Engineering an antibody against IbaG

An arginine flanked by glutamates on a helix marked the binding site on the bacterial acid stress protein IbaG. The binder was an antibody Fv modelled against this largely acidic surface. All structures and binding effects described here were computed, and none was measured.

Target sequence: MSIGTAEIERLITEAIPGAEVNADTDDGHHYTAVVVAEAFRGKSRVQQHQMVNAALKQVLDSGELHALALKTNAPE

Starting antibody: VH: EVKLVESGGGLVAPGGSLKLSCAASGFNFSGYLMSWVRQTPEKRLEWVAYIYGRTGTTYYPDTVKGRFTISRDNAKNTLYLQMSSLKSEDTAIYYCIRINGVDEYWGQGTTLTVSS VL: DVLMTQTPLSLPVSLGDQASISCRSSQTLTYSSGNSVLEWYLQKPGQSPKLLIYRASNRLSGVPDRFSGSGSGTDFTLKISRVEAEDLGVYYCFQYLDKPGTFGGGTKLEIK

Structure prediction before any mutation:
Amino acid sequence: MSIGTAEIERLITEAIPGAEVNADTDDGHHYTAVVVAEAFRGKSRVQQHQMVNAALKQVLDSGELHALALKTNAPE
Amino acid sequence: EVKLVESGGGLVAPGGSLKLSCAASGFNFSGYLMSWVRQTPEKRLEWVAYIYGRTGTTYYPDTVKGRFTISRDNAKNTLYLQMSSLKSEDTAIYYCIRINGVDEYWGQGTTLTVSS
Amino acid sequence: DVLMTQTPLSLPVSLGDQASISCRSSQTLTYSSGNSVLEWYLQKPGQSPKLLIYRASNRLSGVPDRFSGSGSGTDFTLKISRVEAEDLGVYYCFQYLDKPGTFGGGTKLEIK
Repeated sequence: MSIGTAEIERLITEAIPGAEVNADTDDGHHYTAVVVAEAFRGKSRVQQHQMVNAALKQVLDSGELHALALKTNAPE
Repeated sequence: EVKLVESGGGLVAPGGSLKLSCAASGFNFSGYLMSWVRQTPEKRLEWVAYIYGRTGTTYYPDTVKGRFTISRDNAKNTLYLQMSSLKSEDTAIYYCIRINGVDEYWGQGTTLTVSS
Repeated sequence: DVLMTQTPLSLPVSLGDQASISCRSSQTLTYSSGNSVLEWYLQKPGQSPKLLIYRASNRLSGVPDRFSGSGSGTDFTLKISRVEAEDLGVYYCFQYLDKPGTFGGGTKLEIK
């Protein structure tokens, strides 16, 4: 069973409170997520992506999510 | 404090149109996922539209797709639901919702009645 | 679409009773990570619905510990150990496997 985009969004917002997350997929295998969070301010893109990957660790480790493209920013 | 106040409900004939509004205050509106949920007279609940704050991406169930349009005006802190081709099955209380994970705020609702 | 079936439709109780509400989904709601995409809401008379339980068993802050959620796969249960007057209303299960999610039909908890 592929993980749903709603669960991806909830896992990220649970780990990064206040984050605005939009996850999408056309095929249930290749996912994109746009994540905007104040917690990203002052962090490098690599650090921001590591925070998101940490939030998704269990589903990444299980293989339910394995192709994820990220776009991360602090709020304007 | 977070406030969501719906308005614009009323009585509409089948096939008609109506636009609901939700005035938001007490938070940074442009940063939040917003939604509409409806509750029928039989007390059934249905999510009918979602809209993301920054991307503007929208989602609809098949029951309203093509007939309902969710939109937002971030400058006015207002969420909208434009409804057309209304059917008797659309009769419901419509709630405006702010969503961030499990942090949900629901308005008091506005009532649409579709009847001839 | 994931069909959510709640039983019973109406649950009459006396104050202080234990209550149990069942929710069954047409598909599994449990990922191999162990998370279940299942929530419980309560709508008290005259109010909008409020989230009580997320991920099948986690109470939101401020929800009394007499509420407990359990289950996995397709079968989920909400229990109330000692019903109080403030617990009366309609209970809904909700799944969010995809957007938008779907609600069960509701269970009305009411005084006998």

Antibody residues carry H: for the heavy chain or L: for the light chain and are numbered sequentially along each chain. Target residues have no prefix.

In the starting design, which was the first running best, the light chain covered the charged helix. L:E39 formed a salt bridge with its arginine, R10, while L:R55 paired with E7 and E14, and L:K99 with E9. CDR-L1 reached across to E64, and CDR-H2 of the heavy chain lay against the strand running from E20 to N22.

The first candidate was H:L33Q + H:N100R. H:L33 in CDR-H1 had no lasting target contact, and H:N100 in CDR-H3 only grazed T13, G18 and A19. Predicted binding was essentially unchanged, so the starting design stayed. The glutamine brushed E9, and the arginine lay against A19 and E20, forming a salt bridge with the latter. New contacts to R10 and E7 appeared elsewhere, but H:G53 and H:R54 lost their backbone hydrogen bonds to E20, and H:Y52 left V21. Gains and losses may have cancelled.

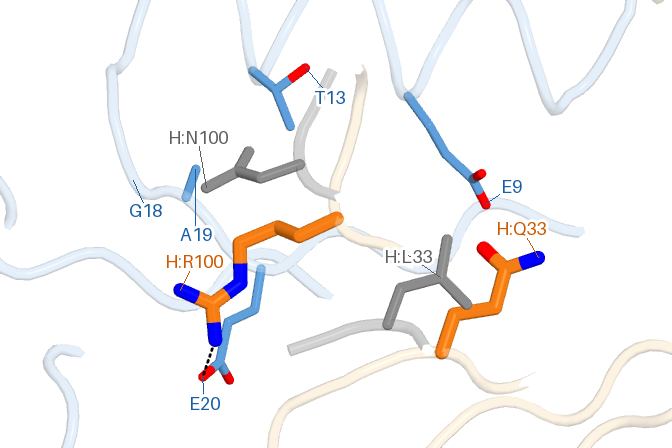
H:L33Q + H:N100R near E9, A19 and E20, with old side chains gray, new ones orange and target residues blue. Dashes in these pictures mark polar contacts in a single prediction; the text follows the consensus of the predictions, so the two can differ.

H:G101A added a methyl group to a CDR-H3 glycine that lightly touched R10 and T13. The candidate ranked far lower and could not be placed reliably on the target. The loop may have needed a backbone conformation that favors glycine, or lacked room for a side chain beside the helix.

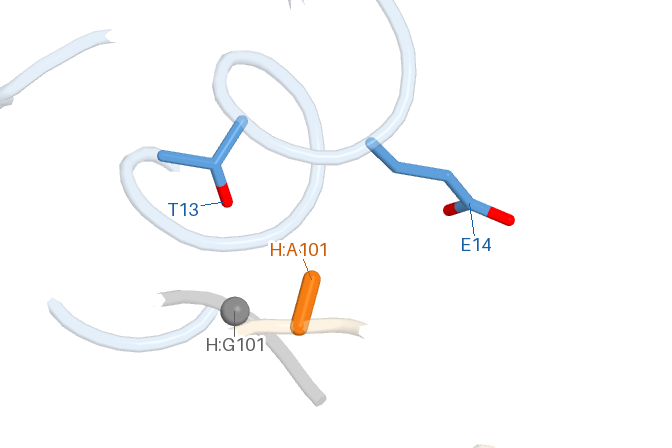
H:G101A overlaid on the earlier design's pose, beside T13 and E14.

L:N35R + L:L97F enlarged two peripheral residues, one in CDR-L1 skimming Q58 and one in CDR-L3 skimming G4 and T5. The predicted effect was strongly negative, and no dependable binding arrangement emerged. Either larger side chain could have crowded the interface, so sparse contact did not necessarily mean spare room.

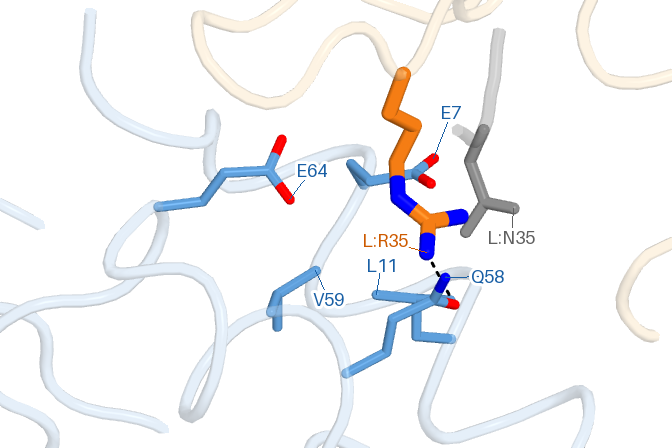
L:N35R with E7, L11, Q58 and E64.

Next came L:S33F + L:Y96N. L:S33 rested against Q58 and hydrogen-bonded to E64 through its backbone, while L:Y96 in CDR-L3 covered A6, E7 and R10 and hydrogen-bonded to E7. Predicted affinity fell sharply, leaving the antibody's position uncertain. Loss of the ring that spanned the helix was a plausible cause, although the bulky phenylalanine could also have contributed.

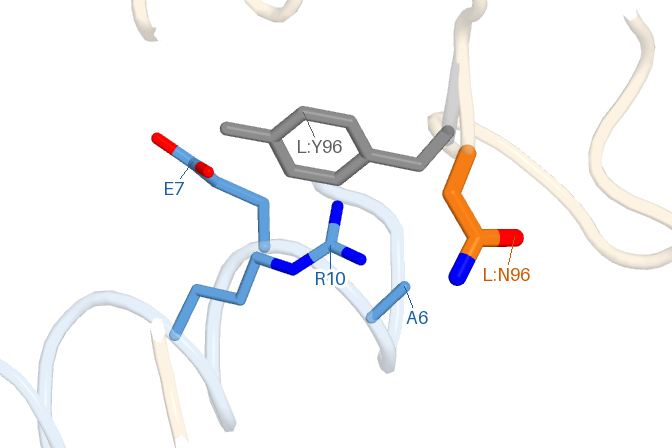
L:Y96N superimposed on the earlier design's pose, with A6, E7 and R10.

L:Y31F removed only the hydroxyl from a CDR-L1 tyrosine that lay against I3, E7 and E64. The candidate was far inferior by the score and gave no trustworthy complex. The hydroxyl therefore seemed important, but it had shown no hydrogen bond to the target, and the contacts did not explain so large a loss.

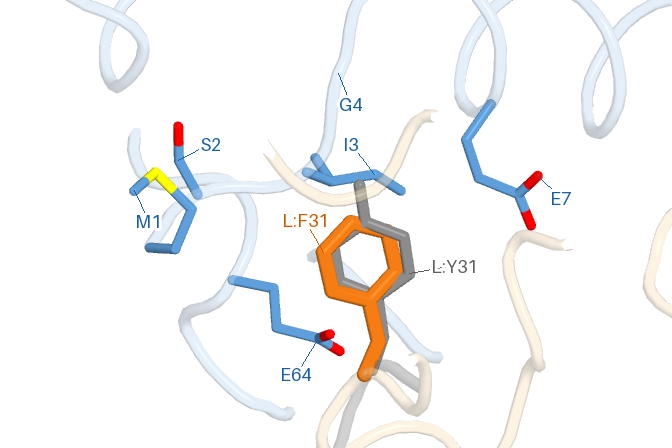
L:Y31F among M1, I3, E7 and E64.

In the same loop, L:V37Y put a large aromatic side chain where a small branched one pressed on E7. This was predicted to diminish binding severely, and the antibody found no clear placement. The space against the helix was probably too tight for tyrosine.

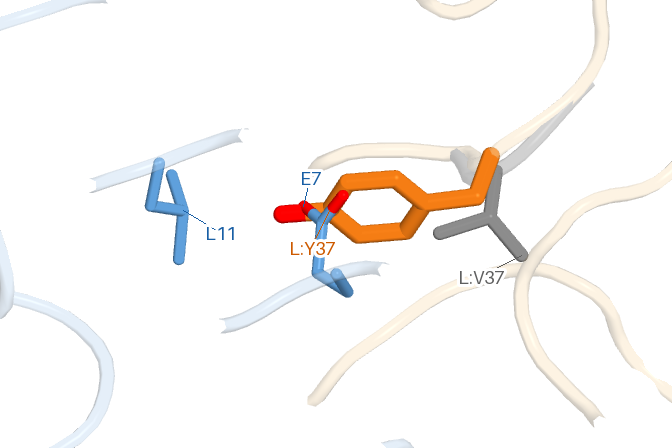
L:V37Y laid onto the earlier design's pose, near E7 and L11.

L:Y31R + L:S33E introduced two charges into CDR-L1, replacing the tyrosine that touched I3, E7 and E64 and the serine that touched Q58 and E64. The pair ranked far lower, with no reliable model of the complex. Arginine might have complemented the nearby acids, but it sacrificed the ring, and the new glutamate risked repulsion from E64. The two effects could not be separated.

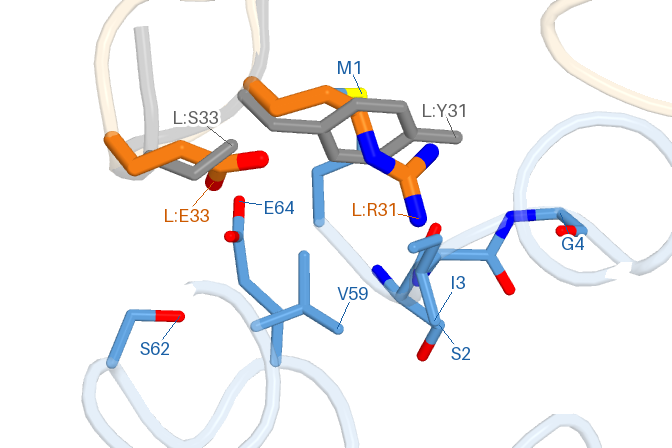
L:Y31R + L:S33E overlaid on the earlier design's pose, with I3, S62 and E64.

H:N100R + H:V102L altered CDR-H3, where the asparagine grazed T13, G18 and A19 and the valine made no consistent contact. Predicted affinity rose, and this candidate became the running best. The arginine settled against G18 and hydrogen-bonded to its backbone, while the longer leucine reached R10. An arginine such as R10 has a hydrocarbon stem that can support nonpolar packing, which may have suited leucine. Neither replacement could take sole credit, since H:N100R had previously appeared only with a different partner.

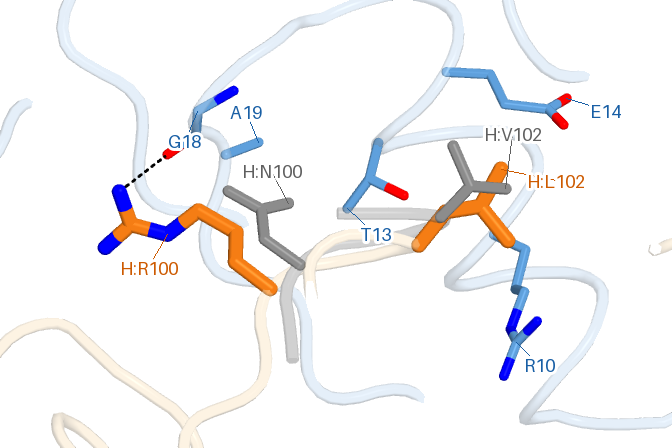
H:N100R + H:V102L facing R10, T13, G18 and A19.

H:R100H + H:L102I then changed the same two residues, now in contact with G18 and R10 respectively. The predicted effect was heavily negative, and the binding geometry became uncertain. Histidine is shorter than arginine and usually neutral, and isoleucine branches closer to the backbone than leucine. Either might have fallen short of its partner or distorted the loop.

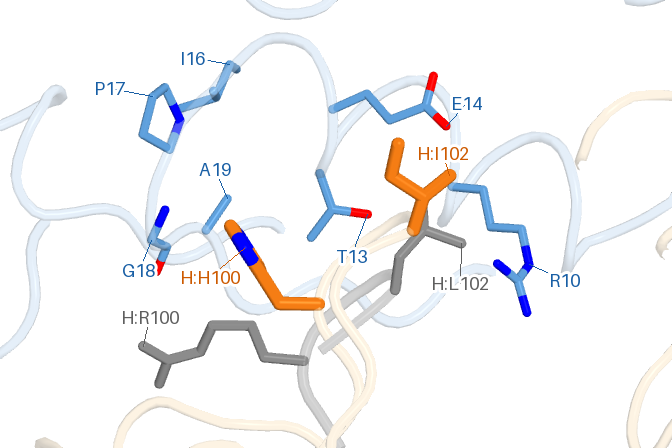
H:R100H + H:L102I with R10, T13, E14 and G18.

H:Y59L + L:Y96W replaced two tyrosines. In the running best, H:Y59 of CDR-H2 hydrogen-bonded to D24, and L:Y96 still covered A6, E7 and R10 with a hydrogen bond to E7. The candidate was greatly inferior by the score and lacked a credible placement. Both hydrogen-bonding hydroxyls were gone, and tryptophan may also have been too large. Both candidates that altered L:Y96 thus fared badly, although each carried a second replacement.

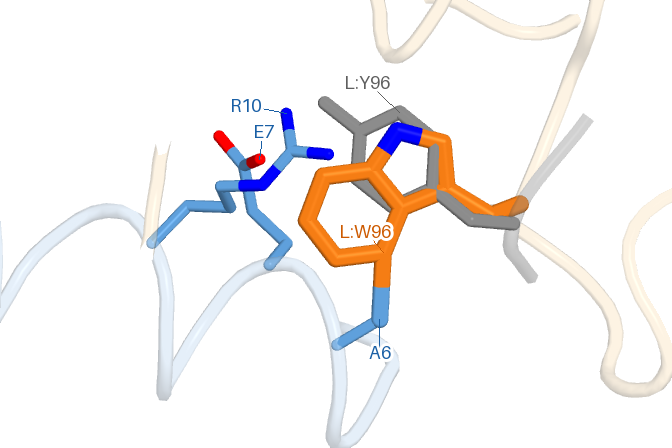
L:Y96W beside A6, E7 and R10.

H:G53D placed an acid at a CDR-H2 glycine that no longer had a persistent target contact. Predicted affinity fell steeply, and no well-defined complex was obtained. Repulsion from nearby E20 was one possible cause, and strain in a turn suited to glycine was another.

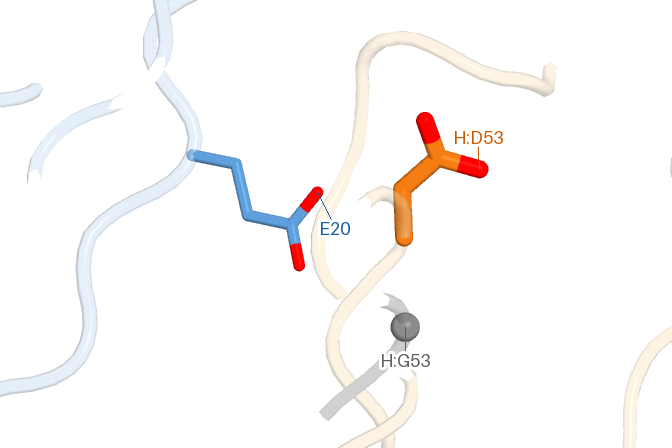
H:G53D near E20.

L:S33R offered a positive charge in place of the serine, which now hydrogen-bonded to E64 through both backbone and side chain. The candidate ranked lower and was dropped. The arginine made only glancing contact with Q58, D61 and E64, and the hydrogen bonds disappeared. A short, well-positioned hydroxyl apparently served better than a complementary charge on a long, flexible chain.

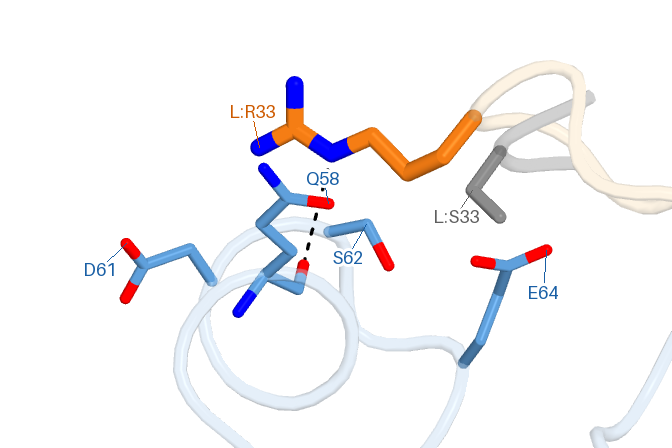
L:S33R with Q58, D61, S62 and E64.

H:G31A added a methyl group to a CDR-H1 glycine that brushed E20. The predicted effect was about neutral, and the running best was retained. Alanine touched E20 just as lightly. Unlike H:G101, this position seemed to have room for a small side chain, though it gained nothing from one.

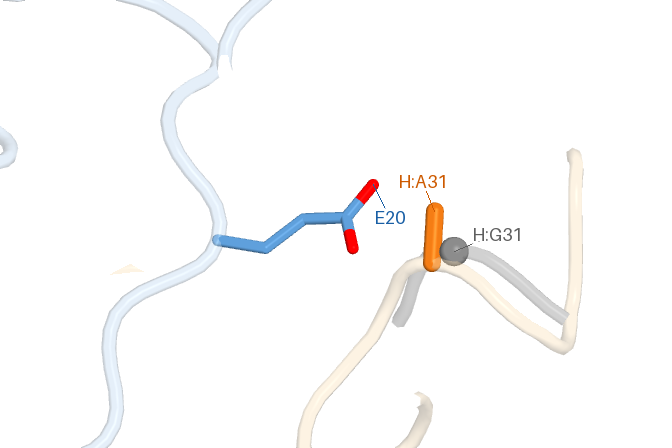
H:G31A next to E20.

L:S32Y + L:V37F brought two rings into CDR-L1. L:S32 lay against E64 and held it through backbone and side-chain hydrogen bonds, while L:V37 touched E7. The pair was predicted to diminish binding greatly, and its position on the target was unresolved. Crowding at L:V37 would agree with the earlier tyrosine result there, but disruption of the E64 bonds could have mattered too.

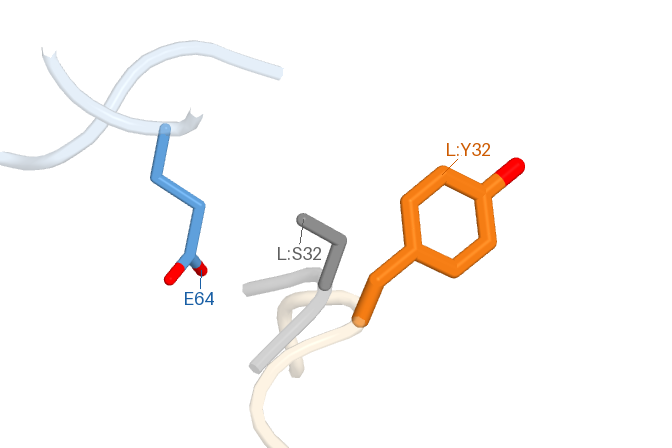
L:S32Y superimposed on the earlier design's pose, beside E64.

H:T57N exchanged a CDR-H2 threonine, hydrogen-bonded to N22, for another small polar residue. The candidate was superior by the score and became the running best. Asparagine kept a hydrogen bond to N22 and also packed against it. Elsewhere, H:Y59 gained packing with D24, while L:S33 lost its backbone bond to E64. The amide's longer reach probably allowed a closer fit to the strand.

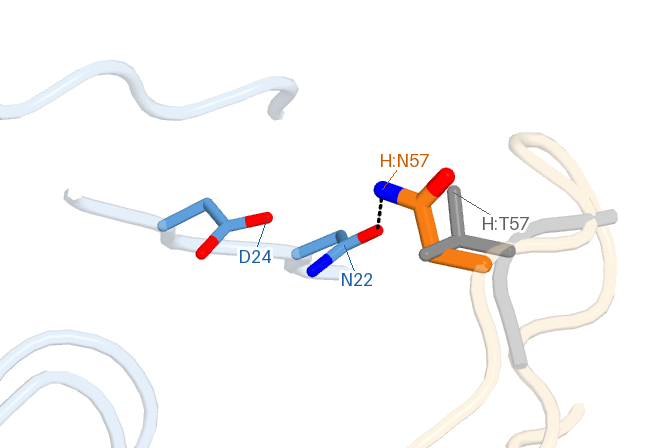
H:T57N with N22 and D24.

H:R54Y replaced a CDR-H2 arginine that lay against E20 and V36 and formed a salt bridge with E20. It was predicted to boost binding and was carried into the running best. Tyrosine kept only the V36 contact, while the backbone of H:L33 gained a hydrogen bond to E20. Exposed salt bridges often contribute little because water competes for both charges, so a ring against valine and the new backbone bond may have outweighed the lost pair.

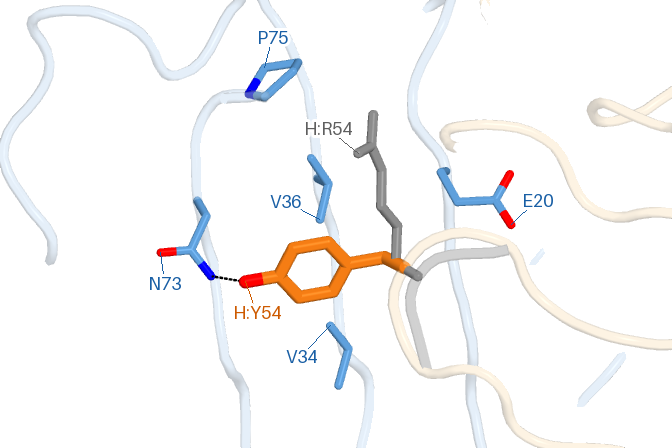
H:R54Y near E20, V34 and V36.

H:T55I altered the neighboring threonine, which touched N22 and V34 and hydrogen-bonded to N22. The candidate ranked far lower and was not kept. Isoleucine preserved the packing with both residues but could not make the hydrogen bond, and the bond from H:L33 to E20 also vanished. The hydroxyl probably helped hold the heavy chain in position along the strand.

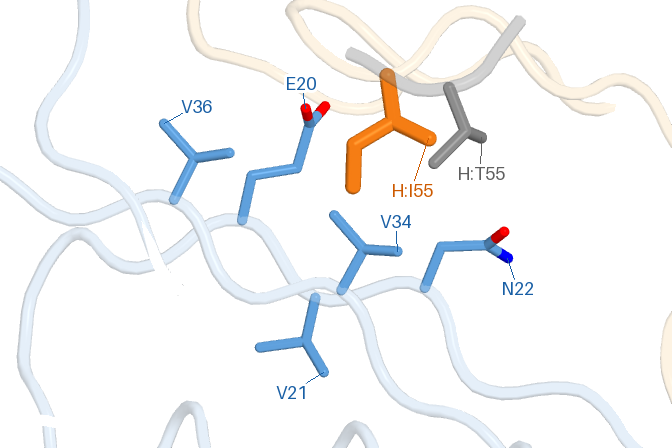
H:T55I among E20, N22, V34 and V36.

The best design overall carried H:R54Y + H:T57N + H:N100R + H:V102L, with the light chain unchanged. It ranked far higher than the start, and its interface was predicted with confidence. In this model, H:R100 formed a salt bridge with E20 in addition to holding G18.

Final antibody: VH: EVKLVESGGGLVAPGGSLKLSCAASGFNFSGYLMSWVRQTPEKRLEWVAYIYGYTGNTYYPDTVKGRFTISRDNAKNTLYLQMSSLKSEDTAIYYCIRIRGLDEYWGQGTTLTVSS VL: DVLMTQTPLSLPVSLGDQASISCRSSQTLTYSSGNSVLEWYLQKPGQSPKLLIYRASNRLSGVPDRFSGSGSGTDFTLKISRVEAEDLGVYYCFQYLDKPGTFGGGTKLEIK

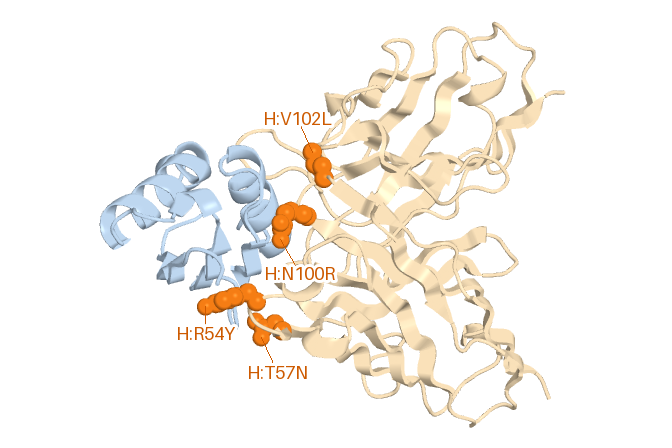
The whole final complex, with IbaG pale blue, the antibody pale orange and side chains that differ from the start as orange spheres.

On the charged helix, the predictions favored keeping the ring of L:Y96, the tyrosine L:Y31 and the compact L:V37. The salt bridges from L:E39, L:R55 and L:K99 were present at both start and finish, although no replacement tested them. Near E64, the preferred designs kept the small hydrogen-bonding residues L:S32 and L:S33. In CDR-H3, they combined a long donor at H:R100 for the G18 backbone with H:L102 against R10, and kept H:G101 between them.

Along the strands, the predictions favored polar side chains at H:T55 and H:N57 around N22 and an aromatic H:Y54 against V36, with H:Y52 and H:Y59 still bonding to E9 and D24. They disfavored extra bulk in CDR-L1, even a methyl group at H:G101, an acid at H:G53, and loss of the hydroxyl at L:Y31 or H:T55. Although the site was acidic, positive charge alone was no guide to better predicted binding, and side-chain size and hydrogen-bond placement appeared to matter more.